Antibody side chains at a helical site on a Desulfovibrionaceae protein

The target is a protein from the bacterial family Desulfovibrionaceae, listed as NA, and the sequence used here may be a single domain of it. The site is mostly helical, with nonpolar side chains lying among charged ones. The binder is an antibody Fv, a pair of heavy-chain and light-chain variable domains.

Target sequence: MEISGQLEIGYQDDQGCFHKTFTMRLATLEDIEKAIEAAGIGASTARIRRYEWARTLTQLGSFKDEAITPEMLATLASTEFGILEDAQETLRGKLKAVSNASKNTEC

Starting design: VH: QVQLQESGPGLVKPSQTLSLTCSFSGFPDPPSDLEFGWIRQPSGKGLEWLAYIFVHNRKPYNPSLKSRLTISKDTSKNQVSLKITSVTAADTAVYFCARVYLFVFDYWGQGTLVTVSS VL: DIQMTQSTSSLSASVGDRVTITCRASQRIEFYVAWYQQKPGKAVKLLIYYLKLLNSGVPSRFSGSGSGTDYTLTISSLQQEDFATYFCQQIFLGPLTFGQGTKLEIK

Modelled complex:
Amino acid sequence: MEISGQLEIGYQDDQGCFHKTFTMRLATLEDIEKAIEAAGIGASTARIRRYEWARTLTQLGSFKDEAITPEMLATLASTEFGILEDAQETLRGKLKAVSNASKNTEC
Amino acid sequence: QVQLQESGPGLVKPSQTLSLTCSFSGFPDPPSDLEFGWIRQPSGKGLEWLAYIFVHNRKPYNPSLKSRLTISKDTSKNQVSLKITSVTAADTAVYFCARVYLFVFDYWGQGTLVTVSS
Amino acid sequence: DIQMTQSTSSLSASVGDRVTITCRASQRIEFYVAWYQQKPGKAVKLLIYYLKLLNSGVPSRFSGSGSGTDYTLTISSLQQEDFATYFCQQIFLGPLTFGQGTKLEIK
């Protein structure tokens, strides 16, 4: 289950190109646990979110999967964090709709 | 020592605006990196989330009260504020501020009672 | 909106007991649940977040479990300081909602 969206400014790569499109998958509990661990003891919510999004973003412009790093996400304009948070909440809302519709097909 | 201290008027008349302030201190993070929320608890009842304030100036409000709520943060004074307009007796509650950590509240103030009465 | 229901408003137990406190969500919320402890005259404490992650400084006798719509907080061996009111919270979709609370009293 994935959602696609678009950043307002985007990630500027080392060649000066802006990457605005993104695709995000639903986070697992392991993604959250690994993000907390990787961000370090006492890390802010914003820092932990970047580590989580580095795991759950499957595409950011031309970058895919492991090529998307917390360091790249740290360079985004602060207003872009809200777009990613909204995408994440929308994705959870889609899971609710799919789960309700297919409730009786689960093994 | 992390500390959160709510202060408010104690008593407010119906139709007036309720103003609450939360003073915070002792967090290792810079004030600009801190995120907060307000929660209330009417007497003998459960907790109700009111608002968040996130670092990127996002301010999600509880939809049932959204038109009446305003949250703000003053990093120079280490304060978070909440205003509720047009109060009624239904707004009588203990009001808490809390630090937000991954959408949960990991540090809470002691709360301040606000009574709305004629 | 997602409703969180704690059907037991109060519960009596003795020191040393294994205690379970239950919370039911009105829909599936996956692992997006937190548990809090409230004592009169004390600040509310976060115990558990994201289903099973213990907050810093919380004793290991506290644990969280559940799936789908049914969630439990377990205290494996009740201590004198554990008599309090316990709240669940969903953090799956806004508006964030709490259970009504379960007061744990000395038998």
């Amino acid at each position: 289950m994935e959602i696609s969206g678009q950043l307002e400014i985007g990630y500027q790569d080392d060649q000066g190109c802006f990457h605005k499109t993104f695709t995000m998958r639903l986070a697992t509990l392991e993604d959250i646990e690994k993000a907390i661990e990787a961000a370090g003891i006492g890390a802010s919510t914003a820092r932990i979110r970047r580590y989580e999004w580095a795991r759950t973003l499957t595409q950011l412009g031309s970058f895919k999967d492991e090529a998307i790093t917390p360091e790249m996400l740290a360079t985004l304009a602060s207003t872009e964090f809200g777009i990613l948070e909204d995408a994440q909440e929308t994705l959870r809302g889609k899971l609710k709709a799919v789960s309700n519709a297919s409730k009786n097909t689960e093994c | 020592q992390v500390q959160l201290q709510e202060s408010g008027p104690g008593l407010v008349k119906p139709s007036q605006t309720l103003s609450l302030t939360c003073s915070f201190s002792g967090f290792p993070d810079p004030p600009s990196d801190l995120e907060f929320g307000w929660i209330r608890q009417p007497s003998g009842k459960g907790l109700e989330w009111l608002a968040y304030i996130f670092v990127h100036n996002r301010k999600p409000y509880n939809p049932s009260l959204k038109s009446r709520l305003t949250i703000s943060k003053d990093t120079s004074k280490n304060q978070v504020s909440l205003k509720i307009t047009s109060v009624t007796a239904a707004d009588t509650a203990v009001y808490f501020c809390a630090r937000v950590y991954l959408f949960v509240f990991d540090y809470w103030g002691q709360g301040t009672l606000v009574t709305v009465s004629s | 909106d997602i409703q969180m229901t704690q059907s037991t408003s109060s519960l009596s137990a003795s020191v040393g007991d294994r205690v379970t406190i239950t919370c039911r969500a009105s829909q599936r919320i996956e692992f997006y649940v937190a548990w809090y402890q409230q004592k009169p005259g004390k600040a509310v404490k976060l115990l558990i977040y994201y289903l099973k992650l213990l907050n810093s400084g919380v004793p290991s006798r506290f644990s969280g479990s559940g799936s789908g719509t049914d969630y439990t907080l377990t205290i494996s061996s009740l201590q004198q300081e554990d008599f309090a009111t316990y709240f669940c919270q969903q953090i799956f979709l806004g508006p964030l909602t709490f259970g009504q609370g379960t007061k744990l009293e000395i038998k």

Residues are numbered sequentially along each chain, not by an antibody scheme. Every structure, and every gain, loss or tie, is a computed estimate rather than a measurement.

At the start, the light chain covers two stretches of the target, Thr28 to Glu33 and Glu89 to Lys96. On the heavy chain, the binding loop CDR-H3 meets target Ile36 and Ile48, while CDR-H2 lies along target Ser78 to Asp86. Each variant is made from, and compared with, the best design so far, called the reference. The starting design is the first reference.

Light-chain Arg28Gln + Tyr32Glu is predicted to impair binding severely. In the reference, these CDR-L1 residues play different parts: Arg28 only grazes target Ser99 and Glu106, whereas Tyr32 rests against target Arg92. The variant cannot be placed reliably on the target, so there are no new contacts to interpret.

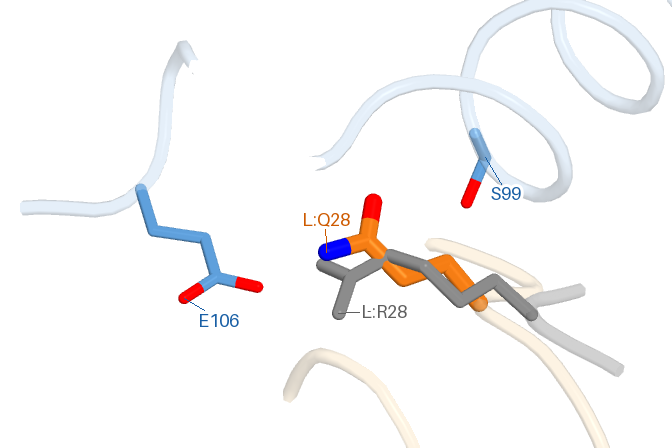
Light-chain Arg28Gln, with the old side chain in gray, the new one in orange, and target Ser99 and Glu106 in blue. These views use one predicted model apiece and draw its polar contacts as dashes; the description keeps to bonds found in a majority of the models.

With light-chain Phe31Thr + Leu53Tyr, the modelled interface deteriorates sharply. Phe31 lies against target Thr28, Leu29 and Ile32 in the reference, and Leu53, in CDR-L2, against target Glu33. Threonine is probably too small to cover the same surface as the ring, but the variant's placement is uncertain and either change could be responsible.

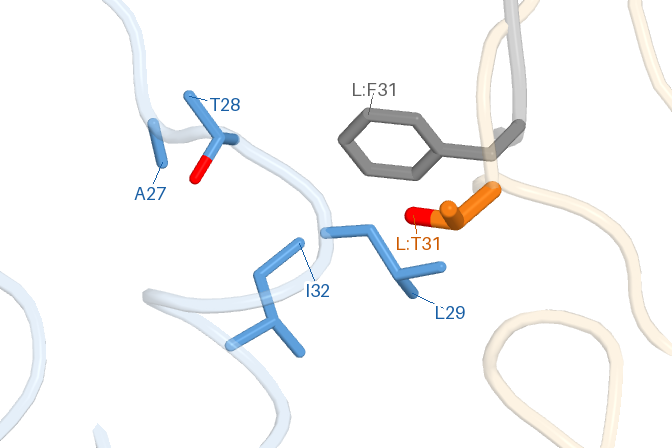
Light-chain Phe31Thr beside target Ala27, Thr28, Leu29 and Ile32.

Light-chain Arg28Met + Glu30Asp + Phe31Leu is far inferior by the score. It removes the charge of the peripheral Arg28, shortens the side chain that touches target Leu95, and replaces the ring beside target Leu29 and Ile32. No trustworthy complex emerges, so a loss of fit along CDR-L1 is only a conjecture.

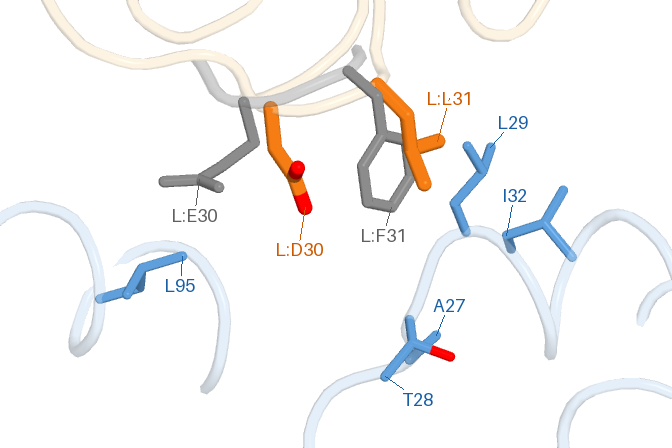
Light-chain Phe31Leu and Glu30Asp with target Thr28, Leu29, Ile32 and Leu95.

Heavy-chain Tyr101Trp + light-chain Gly94Lys is predicted to improve binding. The tryptophan, in CDR-H3, keeps the tyrosine's contact with target Ile48 and adds a hydrogen bond to the backbone of target Ala43, for which its ring NH is a suitable donor. The lysine, in CDR-L3, keeps the glycine's backbone hydrogen bond to target Glu89 and adds a salt bridge with that residue. Heavy-chain Leu102 also comes to rest on target Thr45. Either change may supply the gain, and both pass into the new reference.

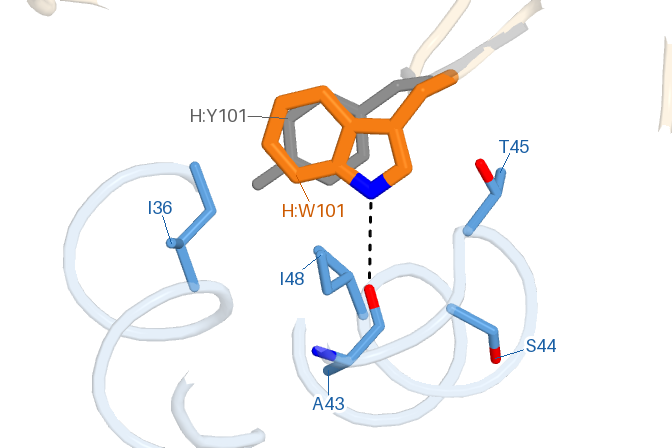
Heavy-chain Tyr101Trp among target Ile36, Ala43, Ser44, Thr45 and Ile48.

The modelled interface deteriorates with heavy-chain Trp101Gln + Leu102Thr + light-chain Gln27Trp. Heavy-chain Gln101 still bonds to target Ala43 and touches Thr45 and Ile48. Its neighbour Thr102, however, keeps only target Ile48, giving up the leucine's contacts with Ile36 and Thr45. Light-chain Trp27 lies on target Lys96 and Asn100 but lacks the hydrogen bond to Lys96. These losses seem to outweigh a new salt bridge between heavy-chain Glu35 and target Arg49.

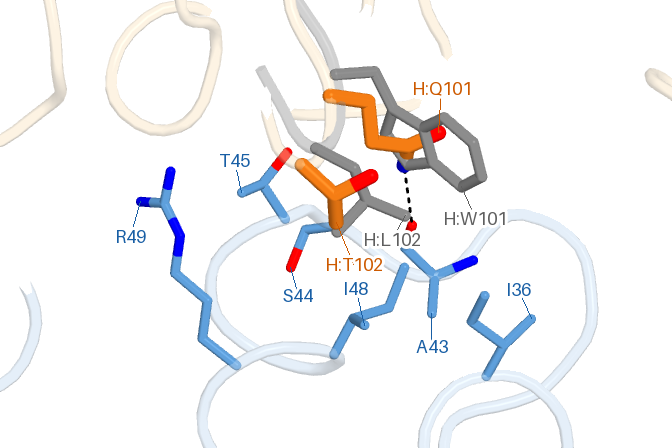
Heavy-chain Trp101Gln and Leu102Thr with target Ile36, Ala43, Thr45, Ile48 and Arg49.

Light-chain Arg28Lys + Tyr50Arg is predicted to impair binding greatly. Arg28 forms a salt bridge with target Glu106 in this reference, whereas the lysine merely brushes target Ser99. Arg50 touches target Ile32 as the tyrosine does, but it brings a charge to a nonpolar side chain, which may be costly. Heavy-chain Leu102 also loses its packing against target Thr45.

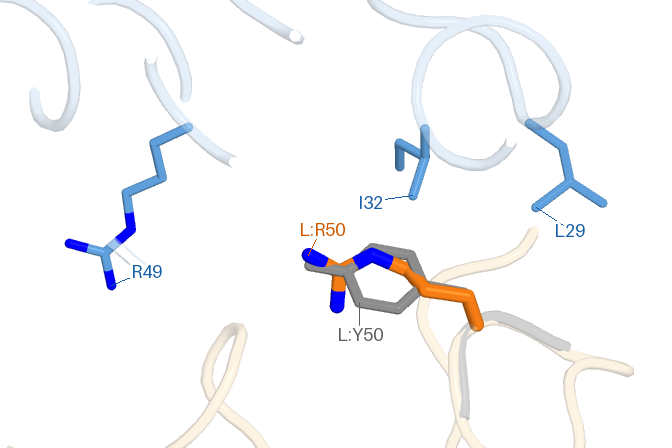
Light-chain Tyr50Arg near target Leu29, Ile32 and Arg49.

Light-chain Leu93Ser, a single change, is inferior by the score. The leucine spans target Glu89 and Gly93, while the serine reaches only Glu89, and heavy-chain Leu102 again stops packing against target Thr45. Glycine leaves a hollow on a helix surface, and leucine plausibly fills it better than a small polar residue.

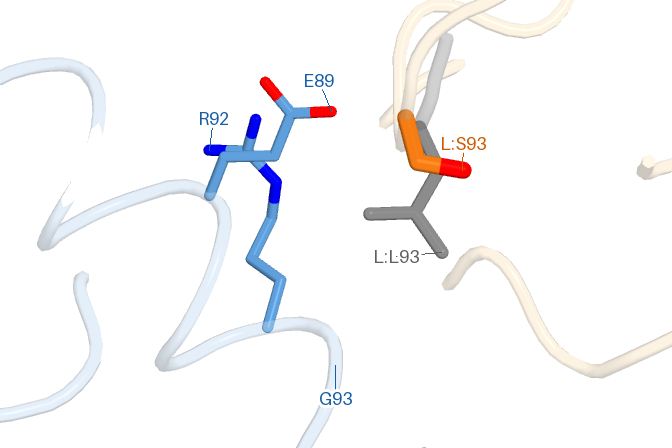
Light-chain Leu93Ser facing target Glu89, Arg92 and Gly93.

With light-chain Tyr32Glu alone, the modelled interface deteriorates greatly. The ring's packing against target Arg92 gives way to a salt bridge, and light-chain Phe31 gains contact with target Ala27. Opposite charges look attractive, but pairing them costs both some of their hydration, and this arginine appears better served by an aromatic face. This change could also account for much of the loss in the first variant.

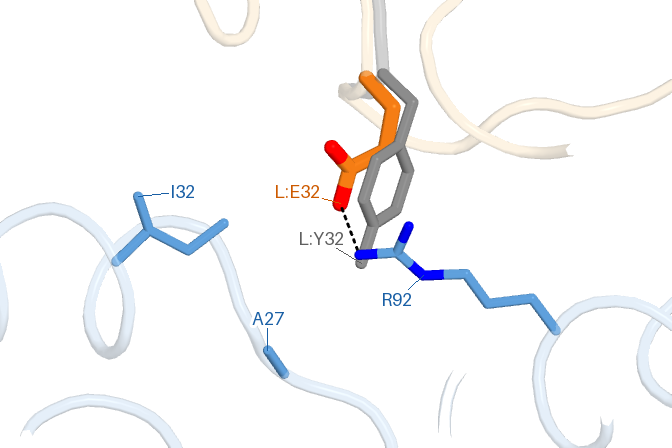
Light-chain Tyr32Glu with target Ala27, Ile32 and Arg92.

Light-chain Phe31Val + Ile91Trp + Phe92Glu is far inferior by the score. Val31 retains only target Leu29 from the phenylalanine's patch, and Trp91 hardly reaches target Arg92, just like the isoleucine. Glu92 touches target Lys96, abandoning both the backbone hydrogen bond to Arg92 and the packing against Arg92 and Leu95. Other packing is lost too, and heavy-chain Glu35 comes near the like-charged target Glu85, so the damage is probably spread over several places.

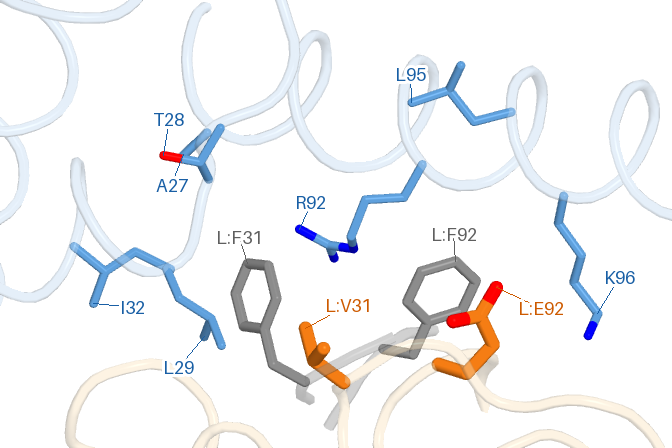
Light-chain Phe31Val and Phe92Glu with target Leu29, Ile32, Arg92, Leu95 and Lys96.

Heavy-chain Asp29Leu is predicted to improve binding. The aspartate, in CDR-H1, makes no lasting contact, whereas the leucine settles against Ser44 in a target loop. The gain belongs to this one change and likely comes from extra packing at the rim of the site. This variant becomes the reference.

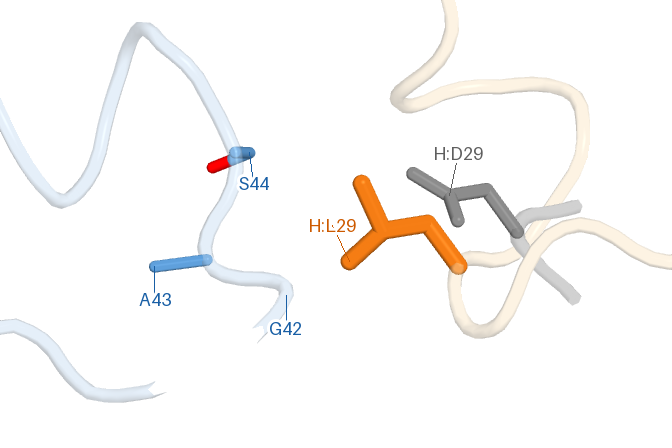
Heavy-chain Asp29Leu beside target Gly42, Ala43 and Ser44.

Light-chain Gln27Leu leaves predicted binding about the same. The leucine still lies along target Lys96 but cannot make the glutamine's hydrogen bond, while light-chain Arg28 gains a salt bridge with target Glu106. The bond may be worth little, or the two effects may cancel. The reference keeps Gln27.

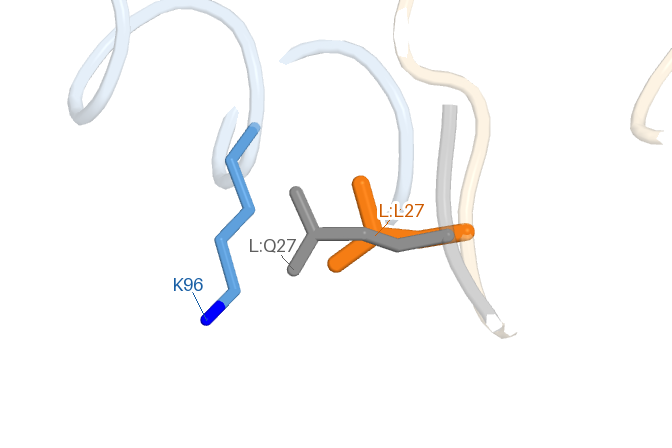
Light-chain Gln27Leu next to target Lys96.

Heavy-chain His56Tyr + light-chain Phe92Met is roughly level with the reference by the score. The tyrosine sits against target Ser78 and Phe81, which the histidine only skims in this reference. The methionine preserves the backbone hydrogen bond and packing with target Arg92 but loses Leu95. A gain may be offsetting a loss, and neither change is carried forward.

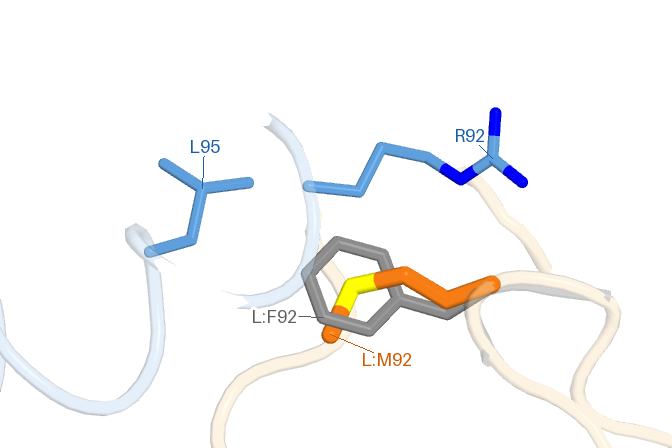
Light-chain Phe92Met with target Arg92 and Leu95.

Heavy-chain Leu102Lys + light-chain Lys52Gln is predicted to impair binding. Heavy-chain Lys102 keeps target Ile48 and forms a salt bridge with target Glu52, but loses Ile36 and Thr45. Its neighbour Trp101 picks up target Ile36 while losing the hydrogen bond to Ala43. Light-chain Gln52 touches target Leu29 as the lysine does. The disturbed CDR-H3 is thus the likelier cause, despite a further salt bridge from heavy-chain Glu35 to target Arg49.

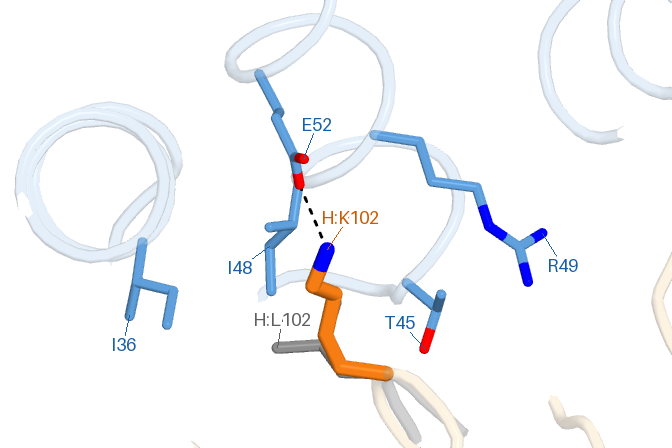
Heavy-chain Leu102Lys among target Ile36, Thr45, Ile48, Arg49 and Glu52.

With heavy-chain Arg58Glu + light-chain Tyr50His + Phe92Met, the modelled interface deteriorates. Reversing the charge at heavy-chain position 58 replaces a salt bridge to target Asp86 with a close approach of like charges. On the light chain, His50 still meets target Ile32, and Met92 again loses target Leu95. Repulsion is a reasonable explanation, although no variant isolates it.

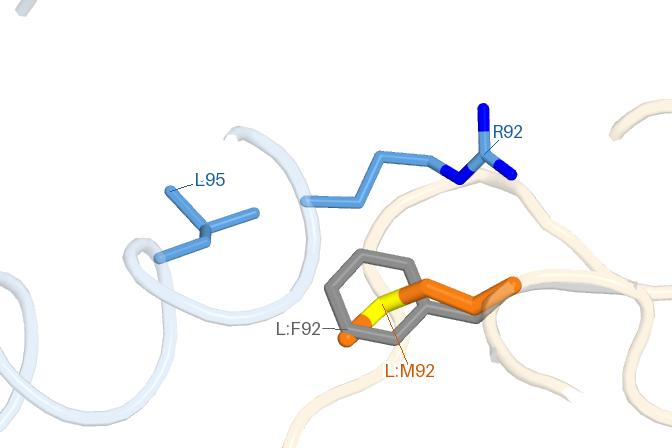
Light-chain Phe92Met shown against target Arg92 and Leu95.

Light-chain Tyr32Leu + Leu53Ile + Phe92Thr is inferior by the score. Leu32 and Ile53 keep the old partners, target Arg92 and Glu33 respectively. Thr92 still touches target Arg92 but loses the backbone hydrogen bond to it, along with the contact to Leu95. Smaller side chains probably enclose the arginine less well than the rings do.

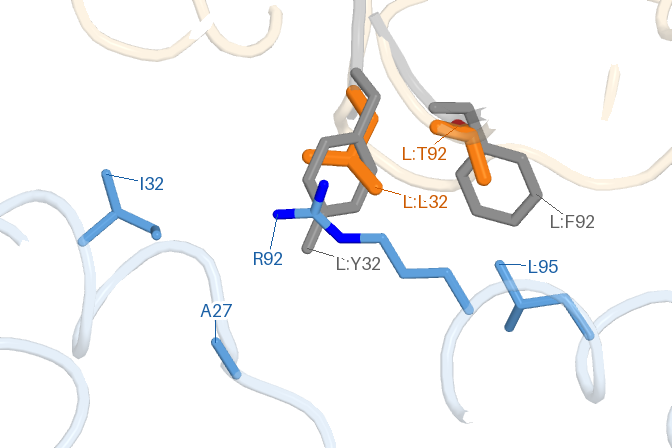
Light-chain Phe92Thr and Tyr32Leu with target Ala27, Ile32, Arg92 and Leu95.

Heavy-chain Phe54Ala + Pro60Phe + Phe103Leu is superior by the score. Positions 54 and 60, in CDR-H2, have no persistent target contact before or after. In CDR-H3, Phe103 grazes target Arg49 and Glu85, and Leu103 just as lightly touches target Arg49 and Arg92. The contacts do not explain the gain. All three changes are kept.

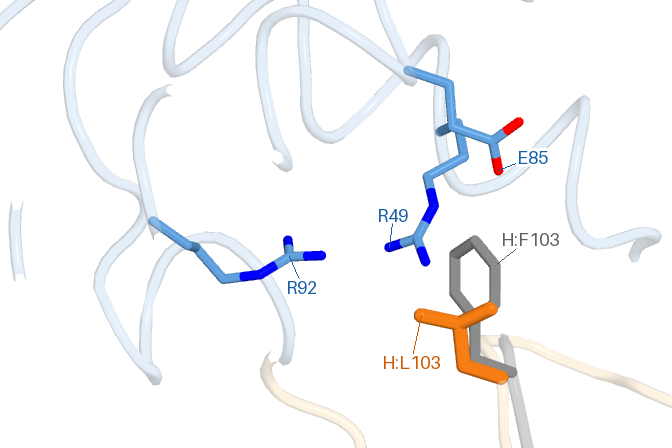
Heavy-chain Phe103Leu near target Arg49, Glu85 and Arg92.

This last variant is the best overall, far superior to the start by the score and with a confidently predicted interface. It carries heavy-chain Asp29Leu + Phe54Ala + Pro60Phe + Tyr101Trp + Phe103Leu and light-chain Gly94Lys.

Final design: VH: QVQLQESGPGLVKPSQTLSLTCSFSGFPLPPSDLEFGWIRQPSGKGLEWLAYIAVHNRKFYNPSLKSRLTISKDTSKNQVSLKITSVTAADTAVYFCARVWLLVFDYWGQGTLVTVSS VL: DIQMTQSTSSLSASVGDRVTITCRASQRIEFYVAWYQQKPGKAVKLLIYYLKLLNSGVPSRFSGSGSGTDYTLTISSLQQEDFATYFCQQIFLKPLTFGQGTKLEIK

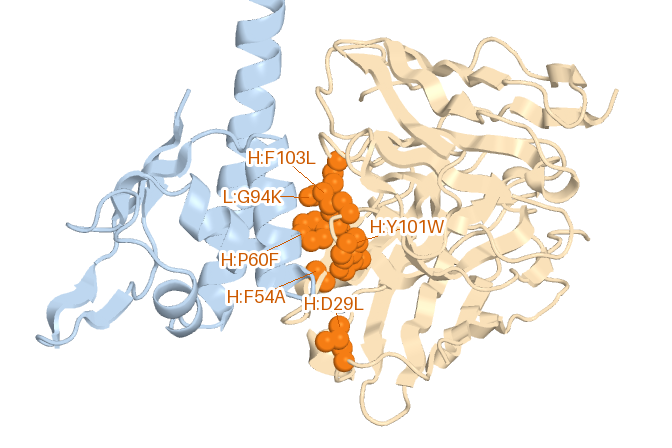
The whole final complex, with the target in pale blue, the binder in pale orange, and side chains that differ from the start as orange spheres.

On the light chain, the predictions favor broad packing against the target helices. The clearest cases, each tested alone, are Tyr32 against target Arg92 and Leu93 over target Glu89 and Gly93. Combined changes also point to aromatic rings at light-chain positions 31 and 50, by target Ile32, and to a large nonpolar residue at light-chain position 92 that preserves the backbone hydrogen bond to target Arg92.

On the heavy chain, they favor Leu29 against target Ser44 and, with less direct evidence, Trp101 bonding to target Ala43 and Leu102 spanning target Ile36, Thr45 and Ile48. The target's acidic stretch appears to suit positive partners, with heavy-chain Arg58 facing Glu85 and Asp86, and light-chain Lys94 facing Glu89.

The predictions generally disfavor shrinking the main packing residues, putting charges in their place, or facing target Asp86 with another acid. A new salt bridge accompanies a predicted gain where the existing contacts survive, but does not appear to make up for lost packing.